# Interface mutations in a minibinder designed against RsfS

Target, the bacterial ribosomal silencing factor RsfS: MNLTLRDTLAVIAEAVSDKKGTEPVFLDLRGVVDYLDVICITSGETSLQNRAVADRVVERLKNCDIIPLSLQGYEDGSWILLDYGAFVVHVMLPELRSFYRLEELWSEGRLITV

Starting minibinder, 71 residues: MAERVFRELRRRIRRLRDPRRAAYLLSILEFLYRRYRAEGGDPGEFVKIADASIFLEALGREAEEDARRRR

The site on the target spans a strand surface (including L69 to Q72, W79, L81, D83 and H90), a loop bearing Y35, and a largely helical stretch from F99 to W106. The binder presents mainly helices 2 and 4. All structures and effects here come from prediction, and no binding has been measured. Each mutant is compared with the parent sequence, meaning the best design up to that point.

## 1. R21K+Y24H

The predicted effect of R21K+Y24H on affinity is beneficial. In binder helix 2, K21 keeps the salt bridge to target D83 and adds hydrogen bonds to S70 and Q72. H24 retains tyrosine's contacts with target Y35, L36 and L81, reaches V88 and W106, and hydrogen-bonds to H90. The smaller ring may seat better, although either mutation could account for the gain. Both are carried forward.

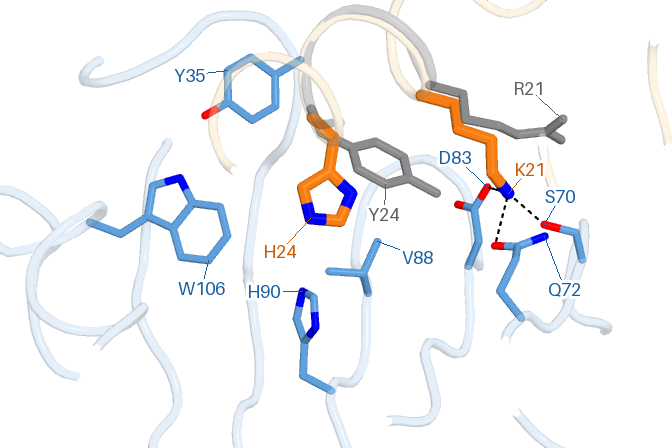
R21K+Y24H with target Y35, S70, Q72, D83 and H90; old side chains are gray, new ones orange and target residues blue. Only one of the repeated predictions is pictured each time, with dashes for its possible hydrogen bonds; the discussion ignores those that don't recur across predictions.

## 2. K21R+L25R+I28E+L32A

K21R+L25R+I28E+L32A is evaluated for binding, and the prediction is strongly unfavorable. No reliable complex emerges. In the parent sequence, I28 lies against target W79 and W106, L32 meets Y100, and L25 grazes L81. Adding charges and removing bulk plausibly spoils this hydrophobic face of helix 2.

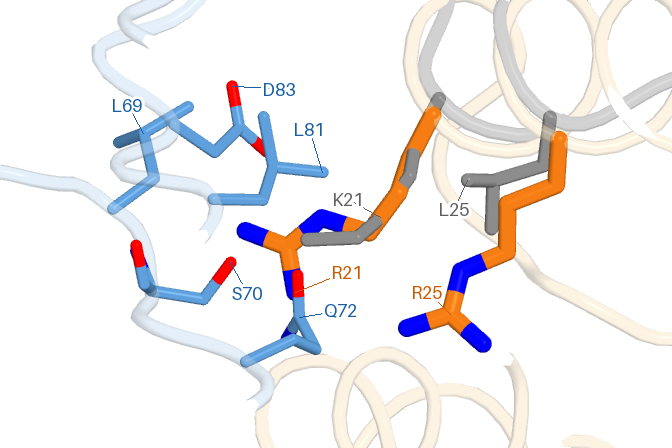
K21R and L25R, overlaid on the parent pose, with target S70, Q72, L81 and D83.

## 3. K21E+H24Y+R35E+S53D

The K21E+H24Y+R35E+S53D mutant is expected to bind less tightly than the parent sequence. The pose shifts, E21 loses the salt bridge to target D83, and Y24 lacks histidine's hydrogen bond to H90. E35 pairs with target R101 but gives up the backbone hydrogen bonds to F99 and Y100 and sits near the like-charged E104. D53 stays peripheral. The new salt bridge apparently cannot offset the losses.

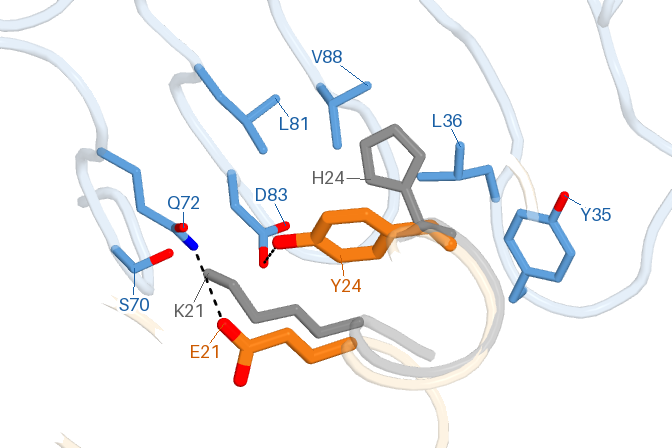
H24Y and K21E with target Y35, L36, Q72, L81 and D83.

## 4. I28S+E39K+R61T

Predicted affinity after I28S+E39K+R61T stands far below that of the parent sequence. The binder cannot be placed with confidence. Serine offers little to the target tryptophans that I28 touches, K39 puts a positive charge where E39 pairs with target R101, and threonine is probably too short to copy R61's hydrogen bond to the L71 backbone.

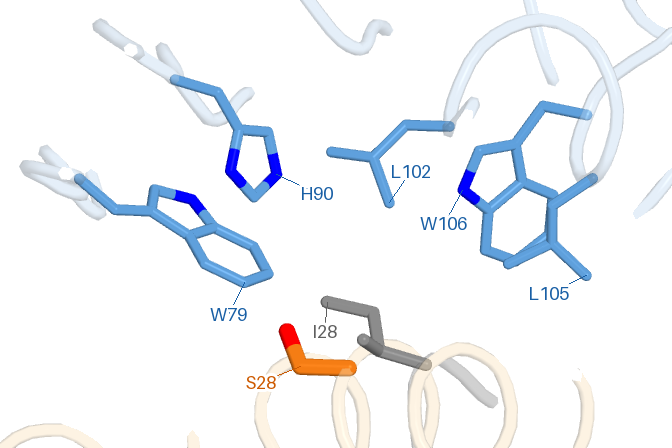
I28S with target W79, L102, L105 and W106.

## 5. I49T+E57Q

The modelled effect of I49T+E57Q on affinity is highly detrimental. No dependable pose is found. In the parent sequence, I49 in helix 3 touches target Y100, while E57 in helix 4 rests against Q72 and hydrogen-bonds to the G73 backbone. A neutral amide may replace that carboxylate poorly, but the effect of T49 cannot be separated.

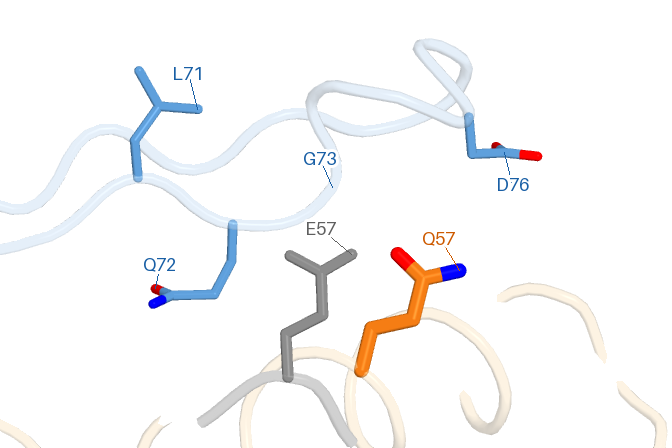
E57Q with target L71, Q72, G73 and D76.

## 6. F31I+E39Q+R61K

For F31I+E39Q+R61K, the computed call on binding is strongly unfavorable. The placement of the binder is uncertain. The mutations remove the flat ring lying against target R101, E104 and L105, neutralize the partner of R101, and shorten the side chain that reaches the L71 backbone. Individually modest changes may add up across the site.

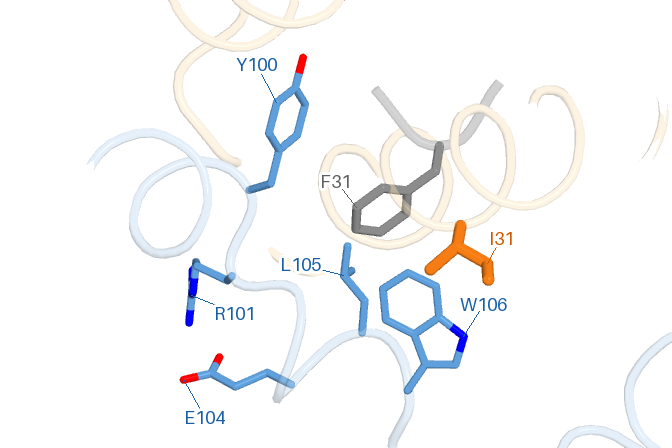
F31I with target R101, E104, L105 and W106.

## 7. A23F+S27L+F31E

The A23F+S27L+F31E mutant should, by prediction, bind more weakly than the parent sequence. F23 still touches target Y35, while L27 loses serine's hydrogen bond to it and reaches W106. E31 keeps only L105 of phenylalanine's partners. The pose shifts and K21 loses its bond to target S70, suggesting that bulk beside Y35 displaces helix 2.

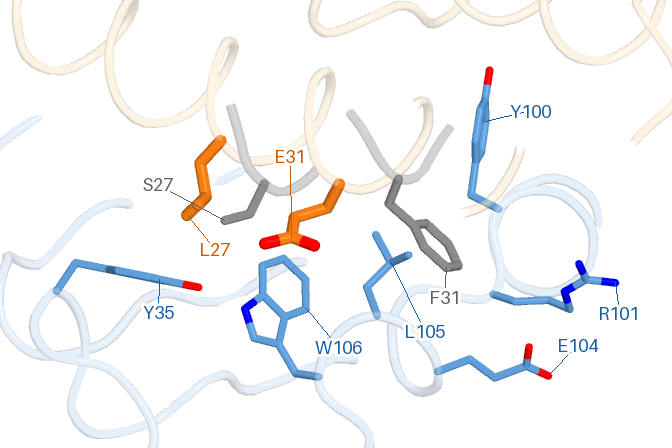
F31E and S27L with target Y35, R101, E104, L105 and W106.

## 8. S27A+R61Q

Modelled affinity after S27A+R61Q stands above that of the parent sequence. A27 stays against target Y35 without serine's hydrogen bond, which therefore seems dispensable, and alanine also favors helix formation. Q61 preserves the bond to the target L71 backbone and adds one to Q72, consistent with an amide's ability to both donate and accept. Both mutations are retained.

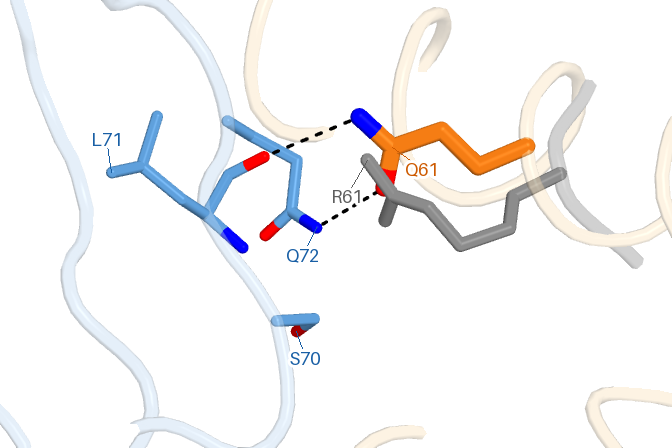
R61Q with target S70, L71 and Q72.

## 9. A23M+F31R+E57T

A23M+F31R+E57T has a strongly detrimental predicted effect on affinity. R31 trades contacts with target R101, L102 and E104 for W106, a backbone hydrogen bond to L105 and a salt bridge to E108. M23 adds bulk at target Y35, and T57 loses the bond to G73. The pose shifts, so the new interactions may come at the expense of overall fit.

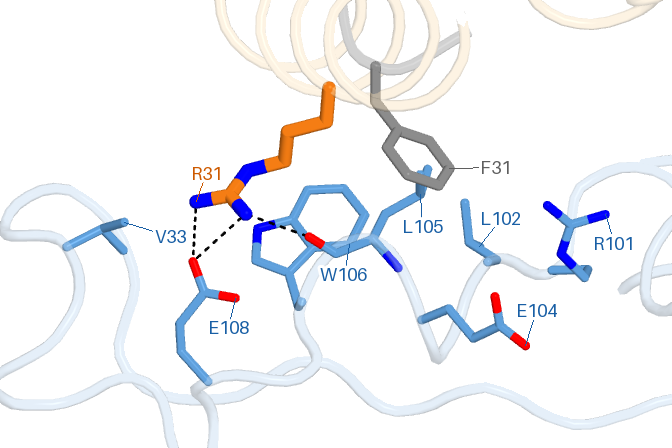
F31R with target R101, L105, W106 and E108.

## 10. F31H+A52S+S53P+E62D

The binding prediction for F31H+A52S+S53P+E62D is favorable. H31 remains against target L105 and hydrogen-bonds to the backbone of Y100 and R101, which phenylalanine's ring cannot do. S52 eases away from target W79, P53 touches D76, and D62 has no persistent contact. Proline may also stabilize the start of helix 4, where I54 gains target Q72 and L81. The contributions are not isolated, and all four mutations are kept.

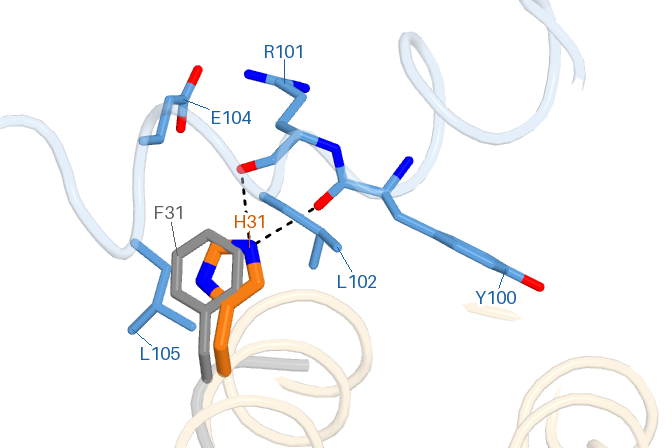
F31H with target Y100, R101 and L105.

## 11. I28L+S52G

The I28L+S52G mutant is predicted to bind less tightly than the parent sequence. L28 keeps target W79 but exchanges W106 for L102, and G52 loses a marginal contact with W79. Isoleucine's branching may fit the two tryptophans better, or glycine may loosen the loop before helix 4.

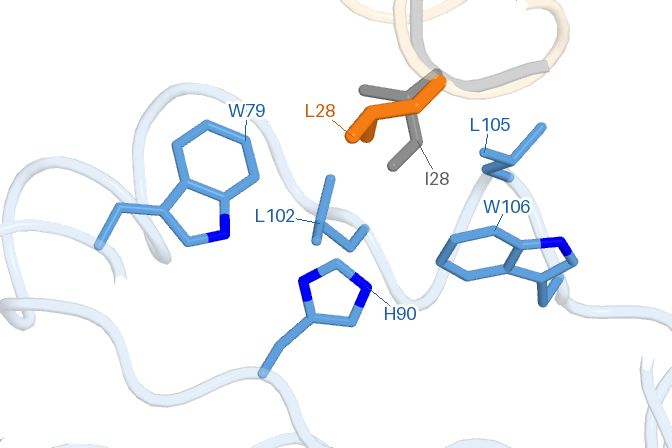
I28L with target W79, L102 and W106.

## 12. A23G+D66R+R70A

Computed affinity after A23G+D66R+R70A is higher than that of the parent sequence. G23 only brushes target Y35, and binder positions 66 and 70 make no lasting contact before or after. The contacts do not explain the gain, although extra room for Y35 is one possibility. All three mutations enter the parent sequence.

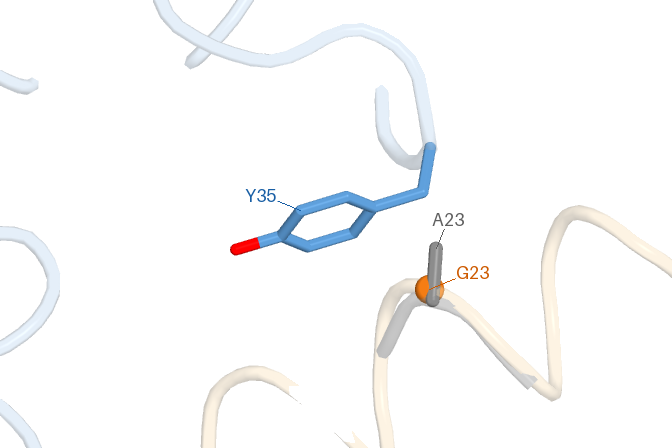
A23G with target Y35.

## 13. K21H+G23I+R34V

The expected effect of K21H+G23I+R34V on affinity is severely detrimental. H21 touches target L69 in place of lysine's polar links to S70, Q72 and D83, and V34 drops a faint contact with L105. I23 meets target Y35 while H24 and A27 lose it, as though the larger side chain holds the helix away.

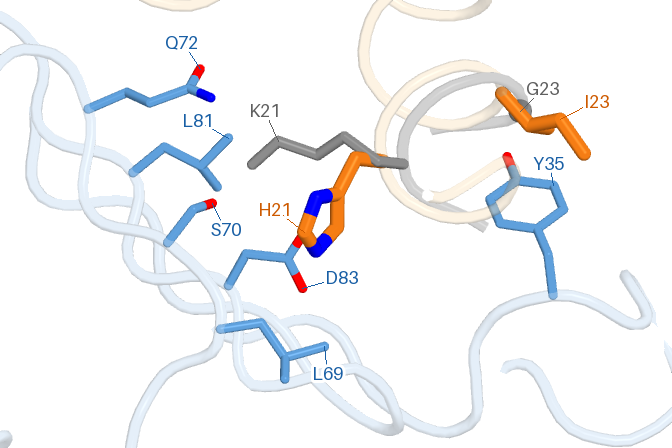
K21H and G23I with target Y35, L69, S70, Q72 and D83.

## 14. A27M+H31M+Q61K

A27M+H31M+Q61K is assessed as very unfavorable for predicted binding. Both methionines reach target W106, but M31 cannot reproduce histidine's backbone hydrogen bonds. K61 abandons target L71 and Q72 for a salt bridge with E75. The pose shifts, as in the earlier mutant with a large residue at 27, which suggests limited space there.

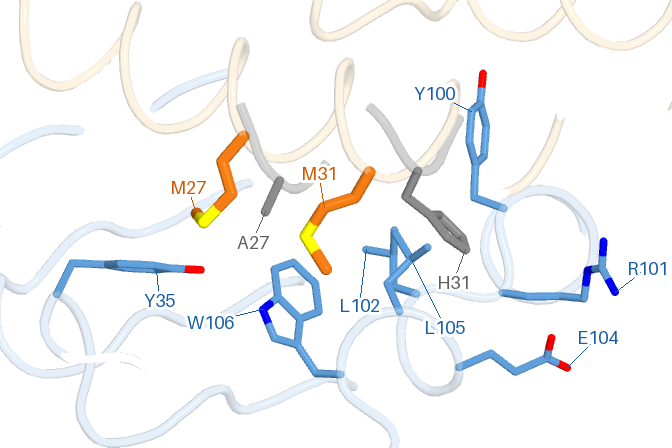
H31M and A27M with target Y35, Y100, R101, L105 and W106.

## 15. R35H+E39Y+I49V+E57I

The R35H+E39Y+I49V+E57I mutant is expected to bind far less tightly than the parent sequence. H35 touches target F99 without arginine's backbone hydrogen bonds, and Y39 replaces the R101 salt bridge with a hydrogen bond. I57 stays against target Q72 but cannot bond to G73, while V49 preserves the Y100 contact. The lost polar interactions are the likelier cause.

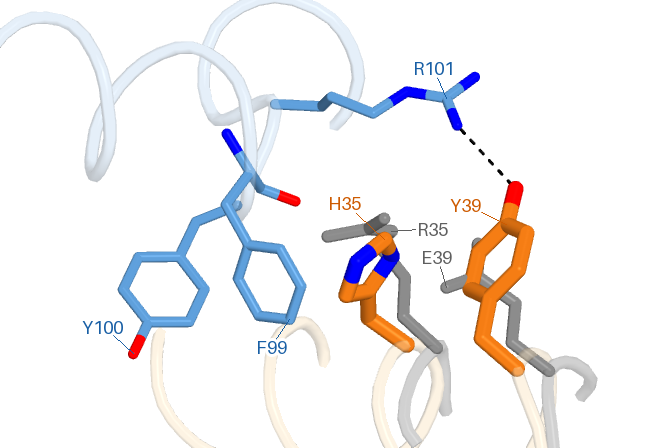
R35H and E39Y with target F99, Y100 and R101.

## 16. G23V+I54F

Predicted affinity after G23V+I54F falls well below that of the parent sequence. V23 restores bulk against target Y35. F54 keeps target Q72 and W79 and gains a backbone hydrogen bond to Q72, but loses L81. The salt bridge from K21 to target D83 also disappears, so either enlargement may disturb the seating of helix 2.

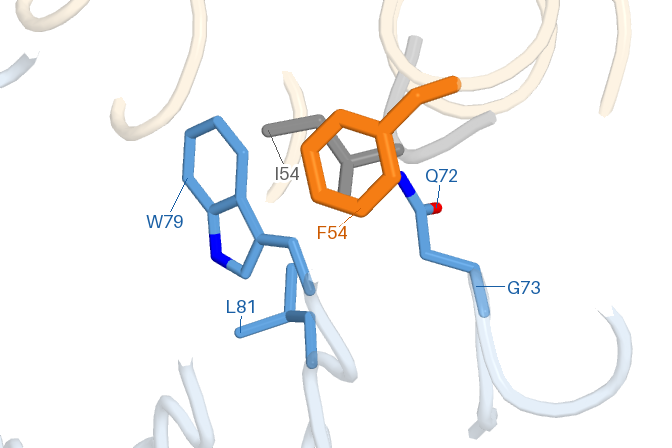
I54F with target Q72, G73, W79 and L81.

## 17. K21V+E45M

The computed effect of K21V+E45M on affinity is strongly detrimental. V21 scarcely reaches target D83 and cannot hydrogen-bond to S70 or Q72. In helix 3, M45 gains a contact with target F99, while I49 loses Y100. The added hydrophobic contact seems a poor exchange for lysine's polar network.

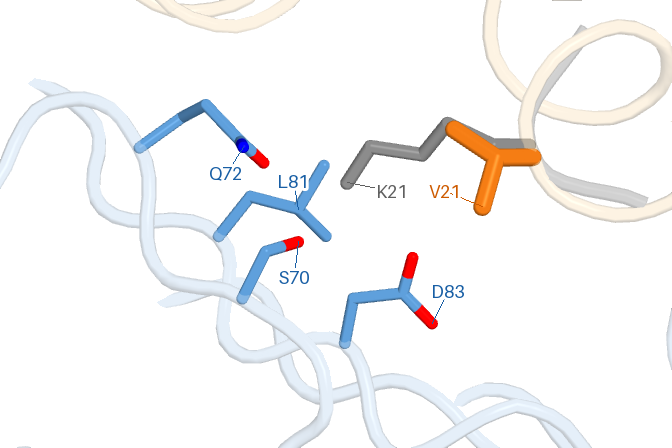
K21V with target S70, Q72, L81 and D83.

## 18. R20Q+R35K+I49A

For R20Q+R35K+I49A, the predicted call on binding is neutral. Q20 keeps target Y35 but loses A86. K35 retains the backbone hydrogen bond to target F99 and still touches Y100 and R101, and A49 still meets Y100. Preserving these interactions may explain the tolerance. The parent sequence is unchanged.

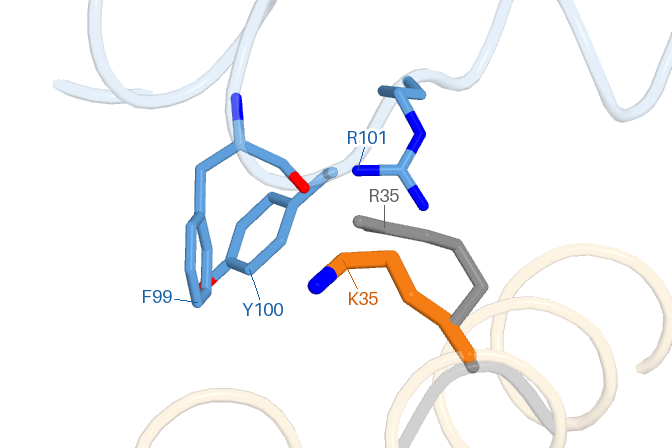
R35K with target F99, Y100 and R101.

## Final design and preferences of the site

The best design, mutant 12, combines R21K+Y24H, S27A+R61Q, F31H+A52S+S53P+E62D and A23G+D66R+R70A. It has a confidently modelled interface and is predicted to bind far better than the starting minibinder.

Final sequence: MAERVFRELRRRIRRLRDPRKAGHLLAILEHLYRRYRAEGGDPGEFVKIADSPIFLEALGQDAEERARRAR

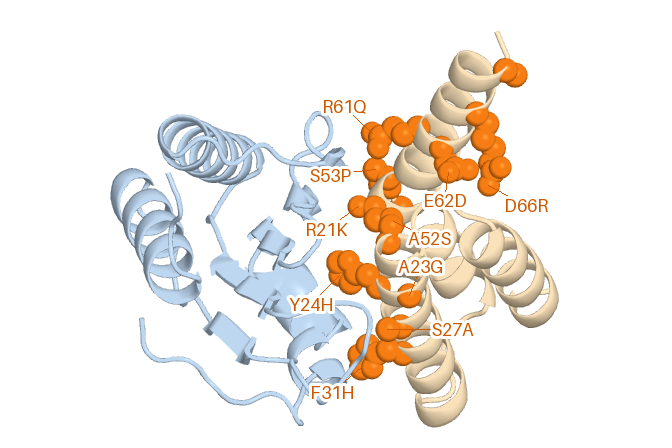
The final complex, with the target pale blue, the binder pale orange and side chains that differ from the start as orange spheres.

Because every mutant combines mutations, preferences at single positions are inferences. The predictions favor a hydrophobic center, with binder I28 against target W79 and W106, L32 against Y100, and I54 against W79 and L81. Beside target Y35, they favor small residues, glycine at 23 and alanine at 27.

Around this center, the predictions favor well-placed polar groups. These are lysine at 21 for target S70, Q72 and D83, histidine at 24 for H90, and histidine at 31 for the Y100 and R101 backbone. They also include arginine or lysine at 35 for the F99 backbone, glutamate at 39 for R101, glutamate at 57 for G73, and glutamine at 61 for L71 and Q72. Positions 20 and 49 appear to tolerate glutamine and alanine, respectively.

The changes to avoid, according to the predictions, are bulk at 23, 27 or 54, polar residues at 28, loss of the positive charge at 21, and new salt bridges gained at the cost of existing hydrogen bonds to the target backbone.